# Side-chain replacements in a minibinder for the molybdopterin synthase sulfur carrier subunit

The target is the bacterial molybdopterin synthase sulfur carrier subunit: MHIQLALFAKFSSRYPDADGGRGARDLTIEPGTTVGDIVAELGLTREPRITFVNGRHAADDRVLADGDRLALFPPVAGG

The starting design is a 67-residue minibinder: QDEYTPEEIEELVEELYDAMEREGLKGSSKGKVFRTQLSILAEEGDEMTQEEAKALIRAMYEILKNQ

Here is the predicted structure of the unmutated complex.
Amino acid sequence: MHIQLALFAKFSSRYPDADGGRGARDLTIEPGTTVGDIVAELGLTREPRITFVNGRHAADDRVLADGDRLALFPPVAGG
Amino acid sequence: QDEYTPEEIEELVEELYDAMEREGLKGSSKGKVFRTQLSILAEEGDEMTQEEAKALIRAMYEILKNQ
């Protein structure tokens, strides 16, 4: 199944295409994949972040559906 | 506001930055959070959906409101 992955600011370097350019990517994933699974594949499990699925906050245990847009923003808290 | 144009986002970025300074948040932990979200909105707002932009804007106003 397919989702859009949008990585913002410093997270854009984690795109698998090695270019790290701006803009969303189409990602092919297995059914049953969660937000947390994608975060782990990107190496971001321990990175503070804001996570949206289809423009709404989502927890890591959210199961993704075909056509979802997953957006990851850098930490709003670090200090 | 249901949609933000790029011009409206730019104006809002300036207003939000000024509000952060008026509220004395510059240099605080909350101010660091605010500035990070503001710079993402300013630099990459055209790569966001309207719902994502609205969520960031809402979060920044909540920071101002809850100081």

All structures and binding effects described here are computed, not measured.

## S29M+V33I+E52Q+A55L

How does predicted affinity change with S29M+V33I+E52Q+A55L?

It falls relative to the template, the best design so far. On the binder's second helix, S29 grazes target G79 and V33 rests on target V76 and A77. On its third, E52 and A55 both meet target F52, while E52 also contacts target F73 and forms a salt bridge with target R69. Glutamine gives up that charge, but the variant has no reliable pose, and no single replacement can be blamed. The starting design remains the template.

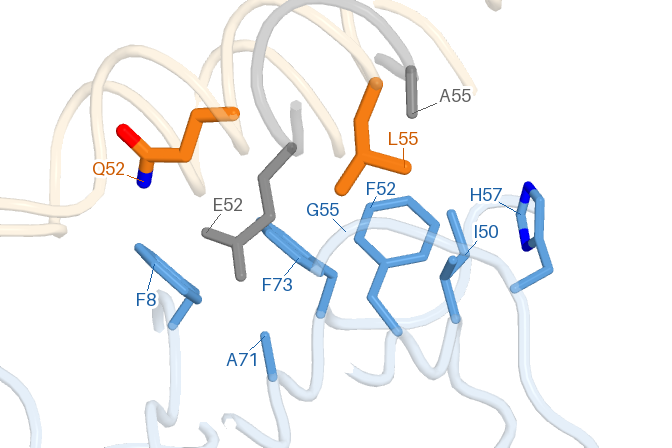
E52Q+A55L is overlaid on the template's pose, with old side chains gray, new ones orange and target residues, including F52 and F73, blue. These views use one predicted model apiece and draw its polar contacts as dashes; some don't hold up in repeat predictions, and the text doesn't count them.

## E52M

Could you tell me whether E52M improves affinity for the target?

No, predicted affinity drops, and the template stays. Methionine could in principle lie against target F52 and F73 as glutamate does, but it cannot form a salt bridge with target R69. No convincing bound arrangement emerges, which suggests that the charge helps position the binder.

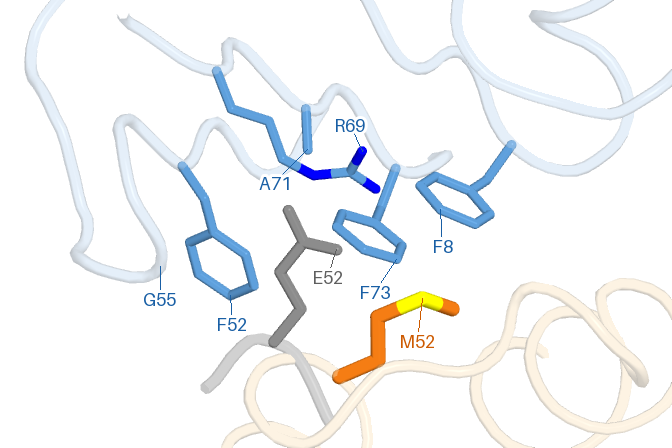
E52M is overlaid on the template's pose near target F52, R69 and F73.

## L56I

True or false: would L56I boost affinity?

False; computed affinity stays about level. Binder L56, on the third helix, only brushes target F73, whereas isoleucine nestles against target F52 and F73. Elsewhere, binder Q37 gains hydrogen bonds to the backbone of target P74 and P75, and binder I63 reaches target V76. The added contacts bring no clear benefit, so leucine stays.

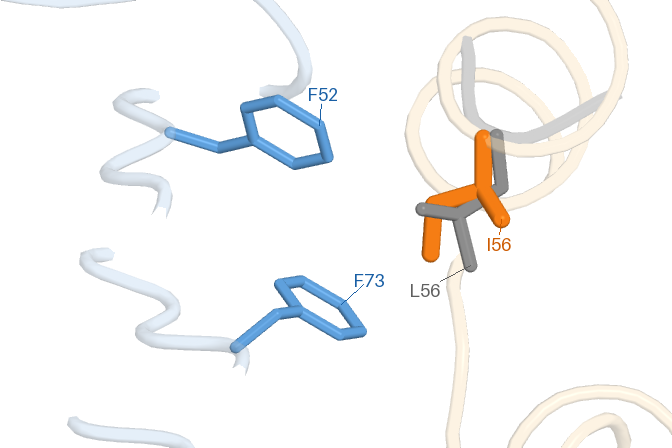
L56I is shown beside target F52 and F73.

## E51D

Is binding worse or better with E51D?

Neither; predicted binding is essentially unchanged. Both acids sit against target G55 from the third helix, so this contact seems not to need glutamate's extra length. The template keeps E51.

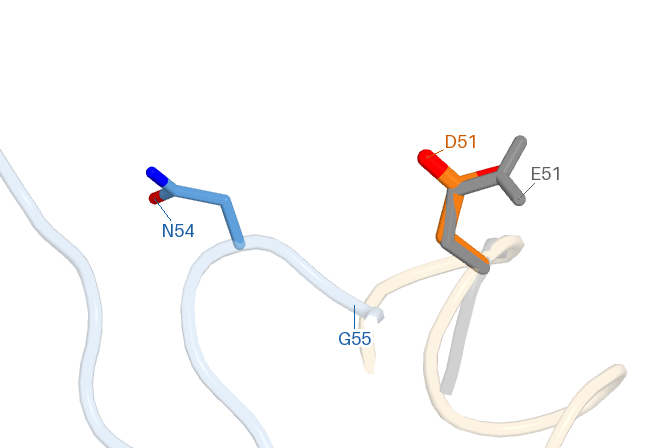
E51D is shown beside target N54 and G55.

## L56P

What's the binding outcome of L56P?

A predicted reduction. Leucine lightly touches target F73, while the proline variant cannot be placed with confidence. Proline lacks the backbone hydrogen-bond donor that a helix relies on and may distort the third helix. It is not adopted.

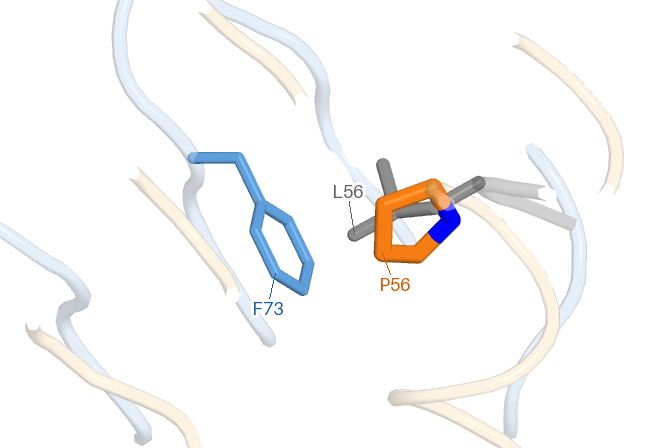
L56P is overlaid on the template's pose near target F73.

## E52W

Does E52W leave binding unchanged?

No, modelled binding goes down, and E52 stays. Tryptophan might seem a match for target F52 and F73, yet it yields no dependable pose. Its bulk could contribute, but the explanation it shares with methionine is the loss of the charge that pairs with target R69.

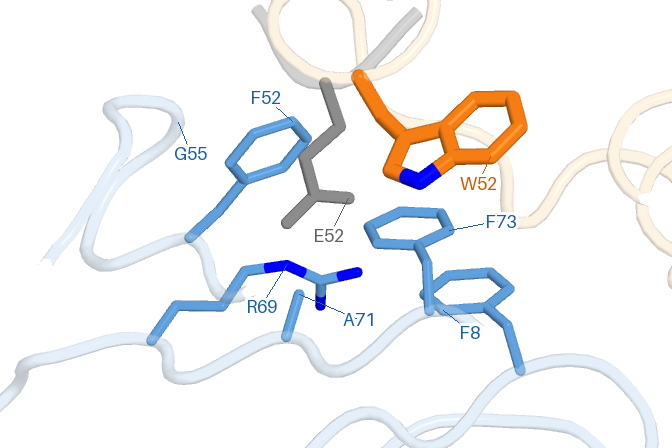
E52W is overlaid on the template's pose near target F52, R69 and F73.

## L56Q

What change in predicted affinity results from L56Q?

Predicted affinity falls, so leucine is retained. Glutamine suits a helix but would put a polar amide near the ring of target F73, and the binder's placement becomes uncertain. Since isoleucine is tolerated, the position probably needs a hydrophobic side chain that also preserves the helix.

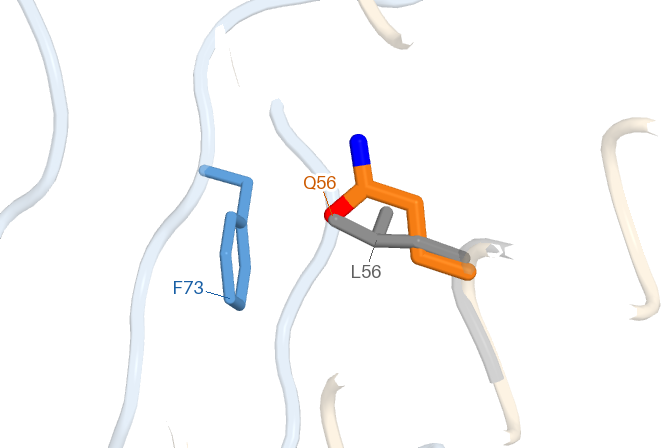
L56Q is overlaid on the template's pose near target F73.

## S29N+E43N+E52R+L56V

Can you say whether S29N+E43N+E52R+L56V improves affinity?

No, expected affinity drops, and none of these replacements is kept. Binder S29, E43 and L56 make only glancing contact with target G79, R22 and F73, respectively. E52R would set a positive charge against target R69, making repulsion a plausible cause, though this combined step gives no trustworthy pose to confirm it.

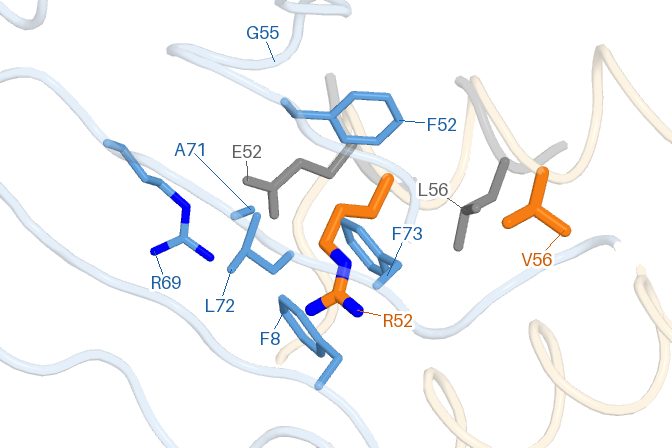
E52R+L56V is overlaid on the template's pose near target F52, R69 and F73.

## Q37L

Is it true that Q37L would boost affinity?

True, predicted affinity goes up, and Q37L enters the template. On the second helix, glutamine hardly reaches target I50, whereas leucine packs against it, probably a better match for that nonpolar side chain. Nearby, binder V33 shifts from target V76 to P75, and binder T36 settles against both. Binder E52 loses its contact with target F73.

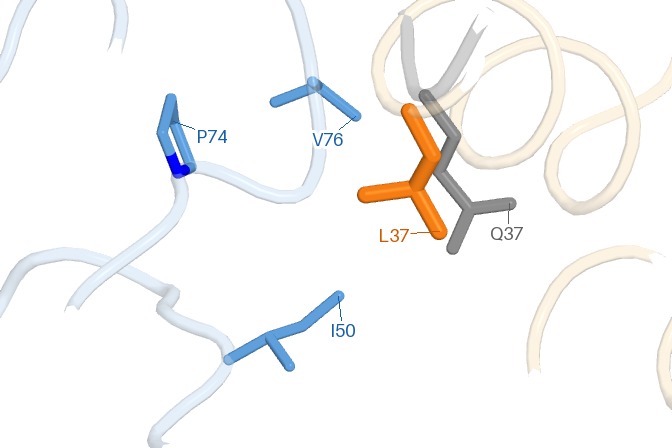
Q37L is shown with target I50, P74 and V76.

## E47L

Does E47L make binding worse or better?

Better, by prediction, so E47L is carried forward. In the template, binder E47 at the end of the second helix lies against target R22, forms a salt bridge with it and hydrogen-bonds to the backbone of target G23. Leucine gives up both polar interactions but touches target F8 as well as R22, and its backbone still bonds to target R69. Covering the aromatic ring appears to outweigh the losses.

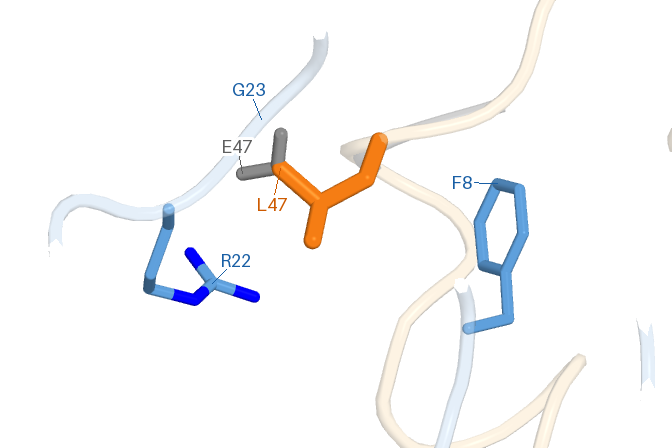
E47L is shown with target F8, R22 and G23.

## V33T

What does V33T do to binding?

No meaningful shift is predicted. Binder V33 rests on target P75, while the similarly shaped but more polar threonine just skims target V76. This packing seems to matter little, and the template keeps valine.

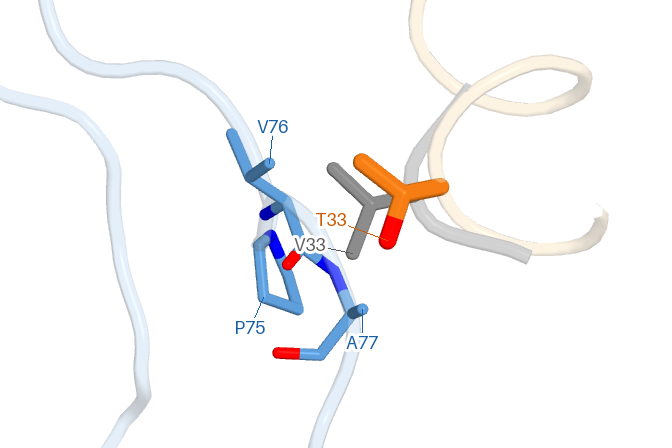
V33T is shown with target P75, V76 and A77.

## V33I+E44W+D46L+A55E

Is binding unchanged by V33I+E44W+D46L+A55E?

No, predicted binding goes down sharply, and the template stands. Binder E44 touches target F8 and hydrogen-bonds to the backbone of target A9, while binder D46 forms a salt bridge with target R22. This step removes both acids, puts a charge where binder A55 meets target F52, and enlarges the side chain beside target P75. No credible pose remains, and the individual effects cannot be separated.

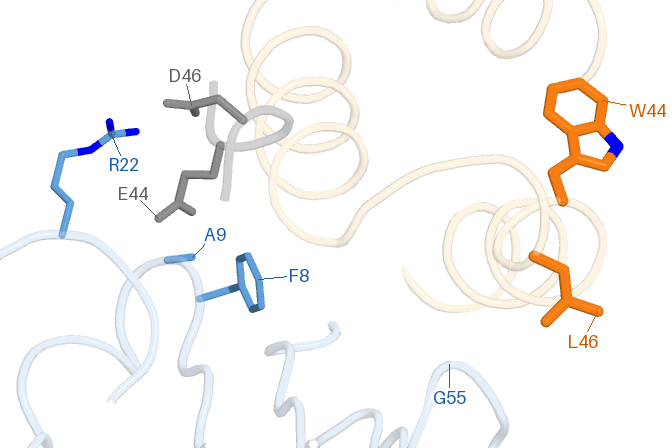
E44W+D46L is overlaid on the template's pose near target F8, A9 and R22.

## V33A+E51L+E52L+L56K

How does predicted affinity respond to V33A+E51L+E52L+L56K?

It falls steeply, and the set is dropped. In the template, binder E52 contacts target F52, R69 and A71, and binder L56 now lies against target F52 and F73. Losing the salt bridge and bringing lysine to those rings are likelier causes than the replacements at binder V33 and E51, which sit by target P75 and G55. With four changes and no reliable pose, that remains an inference.

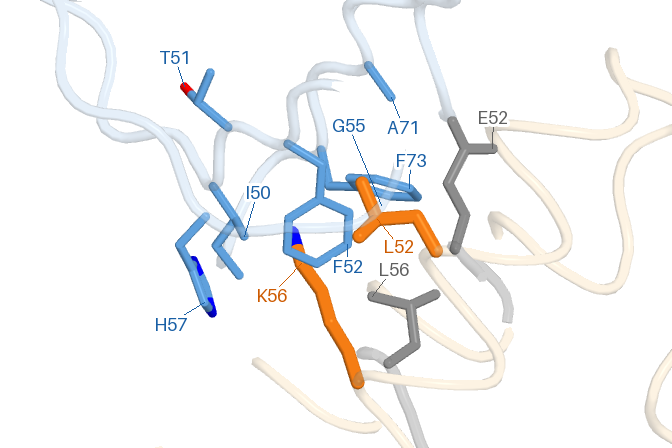
E52L+L56K is overlaid on the template's pose near target F52, A71 and F73.

## L47T

Could you tell me whether L47T improves affinity?

No, computed affinity drops, so L47 stays. Threonine preserves the backbone hydrogen bond to target R69 but loses the packing against target F8 and R22. It is probably too short to cover the surface that leucine reaches.

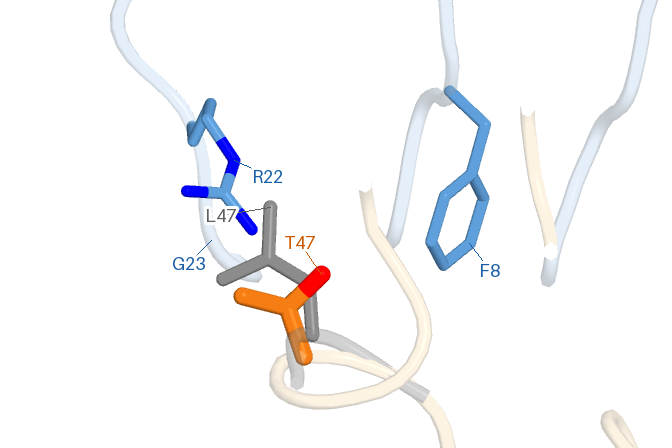
L47T is shown with target F8, R22 and G23.

## K30A+R35I+T36S+A59V

True or false: would K30A+R35I+T36S+A59V raise affinity?

True, modelled affinity goes up, and all four join the template. On the second helix, binder T36 touches target P75 and V76 and hydrogen-bonds to the backbone of target A77. Serine keeps the V76 contact and bonds to the backbone of target P74 instead. Binder V59, on the third helix, newly grazes target H57, while binder positions 30 and 35 have no lasting target contact before or after. No replacement can be credited alone.

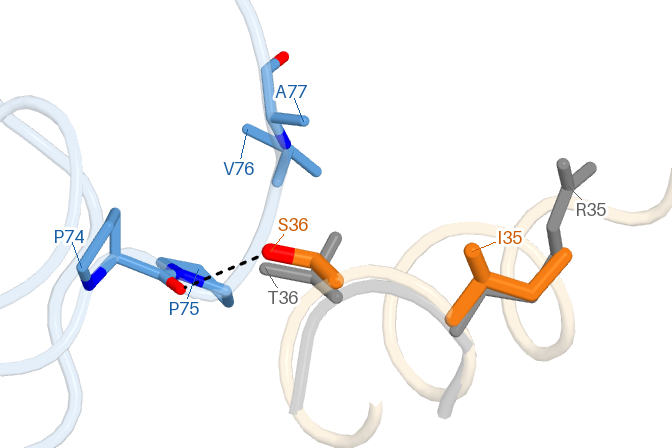
T36S+R35I is shown with target P74, P75, V76 and A77.

## Q1S+Y4L+E23K+V33T

Is binding worse or better with Q1S+Y4L+E23K+V33T?

Better, according to the prediction, and this variant becomes the template. Binder positions 1 and 4 in the opening loop and 23 in the first helix have no steady target contact in either form. Binder T33 rests on target P75 as valine does, and V33T alone is neutral on an earlier template. The contacts do not explain the gain.

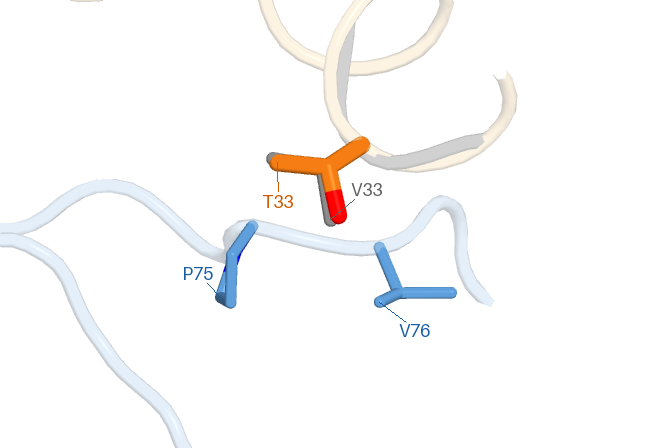
V33T is shown with target P75 and V76.

## The resulting design

The best design overall carries Q1S+Y4L+E23K+K30A+V33T+R35I+T36S+Q37L+E47L+A59V. It is predicted to bind far better than the starting design, with a confidently modelled interface.

Its sequence is: SDELTPEEIEELVEELYDAMERKGLKGSSAGKTFISLLSILAEEGDLMTQEEAKALIRVMYEILKNQ

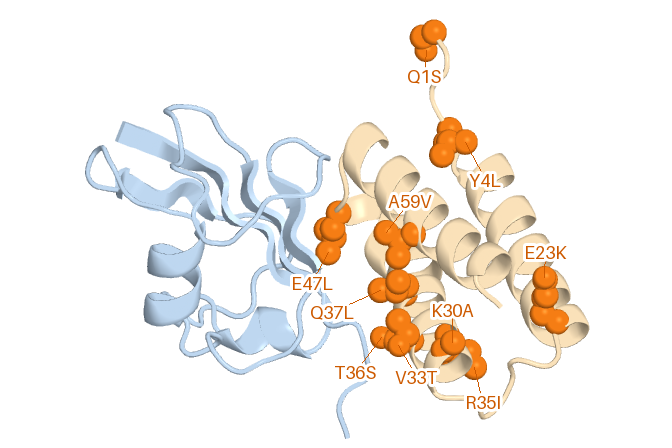
The whole complex is shown with the target pale blue, the binder pale orange and side chains that differ from the start as orange spheres.

## What does this target want from a binder?

The predictions favor nonpolar side chains over the target's hydrophobic strand residues. Binder L37 covers target I50, binder L47 and M48 cover target F8, and binder I40 spans target F8, A9, F73 and P74. Binder A55 and L56 meet target F52, with L56 also reaching target F73. The leucines at 37 and 47 have the clearest support, since each improves predicted binding alone.

Around this patch, the models favor glutamate at binder position 52 for its salt bridge with target R69. They also retain binder D46 paired with target R22, binder E44 bonded to the backbone of target A9, and binder S36 bonded to the backbone of target P74 and A77, though none of these three is tested alone. Binder positions 33 and 51 tolerate conservative replacements.

The predictions argue against removing the binder's acid at 52, putting proline or a polar side chain at 56, or shortening L47 to threonine. More tentatively, they disfavor removing the acids at 44 and 46 while adding a charge at 55.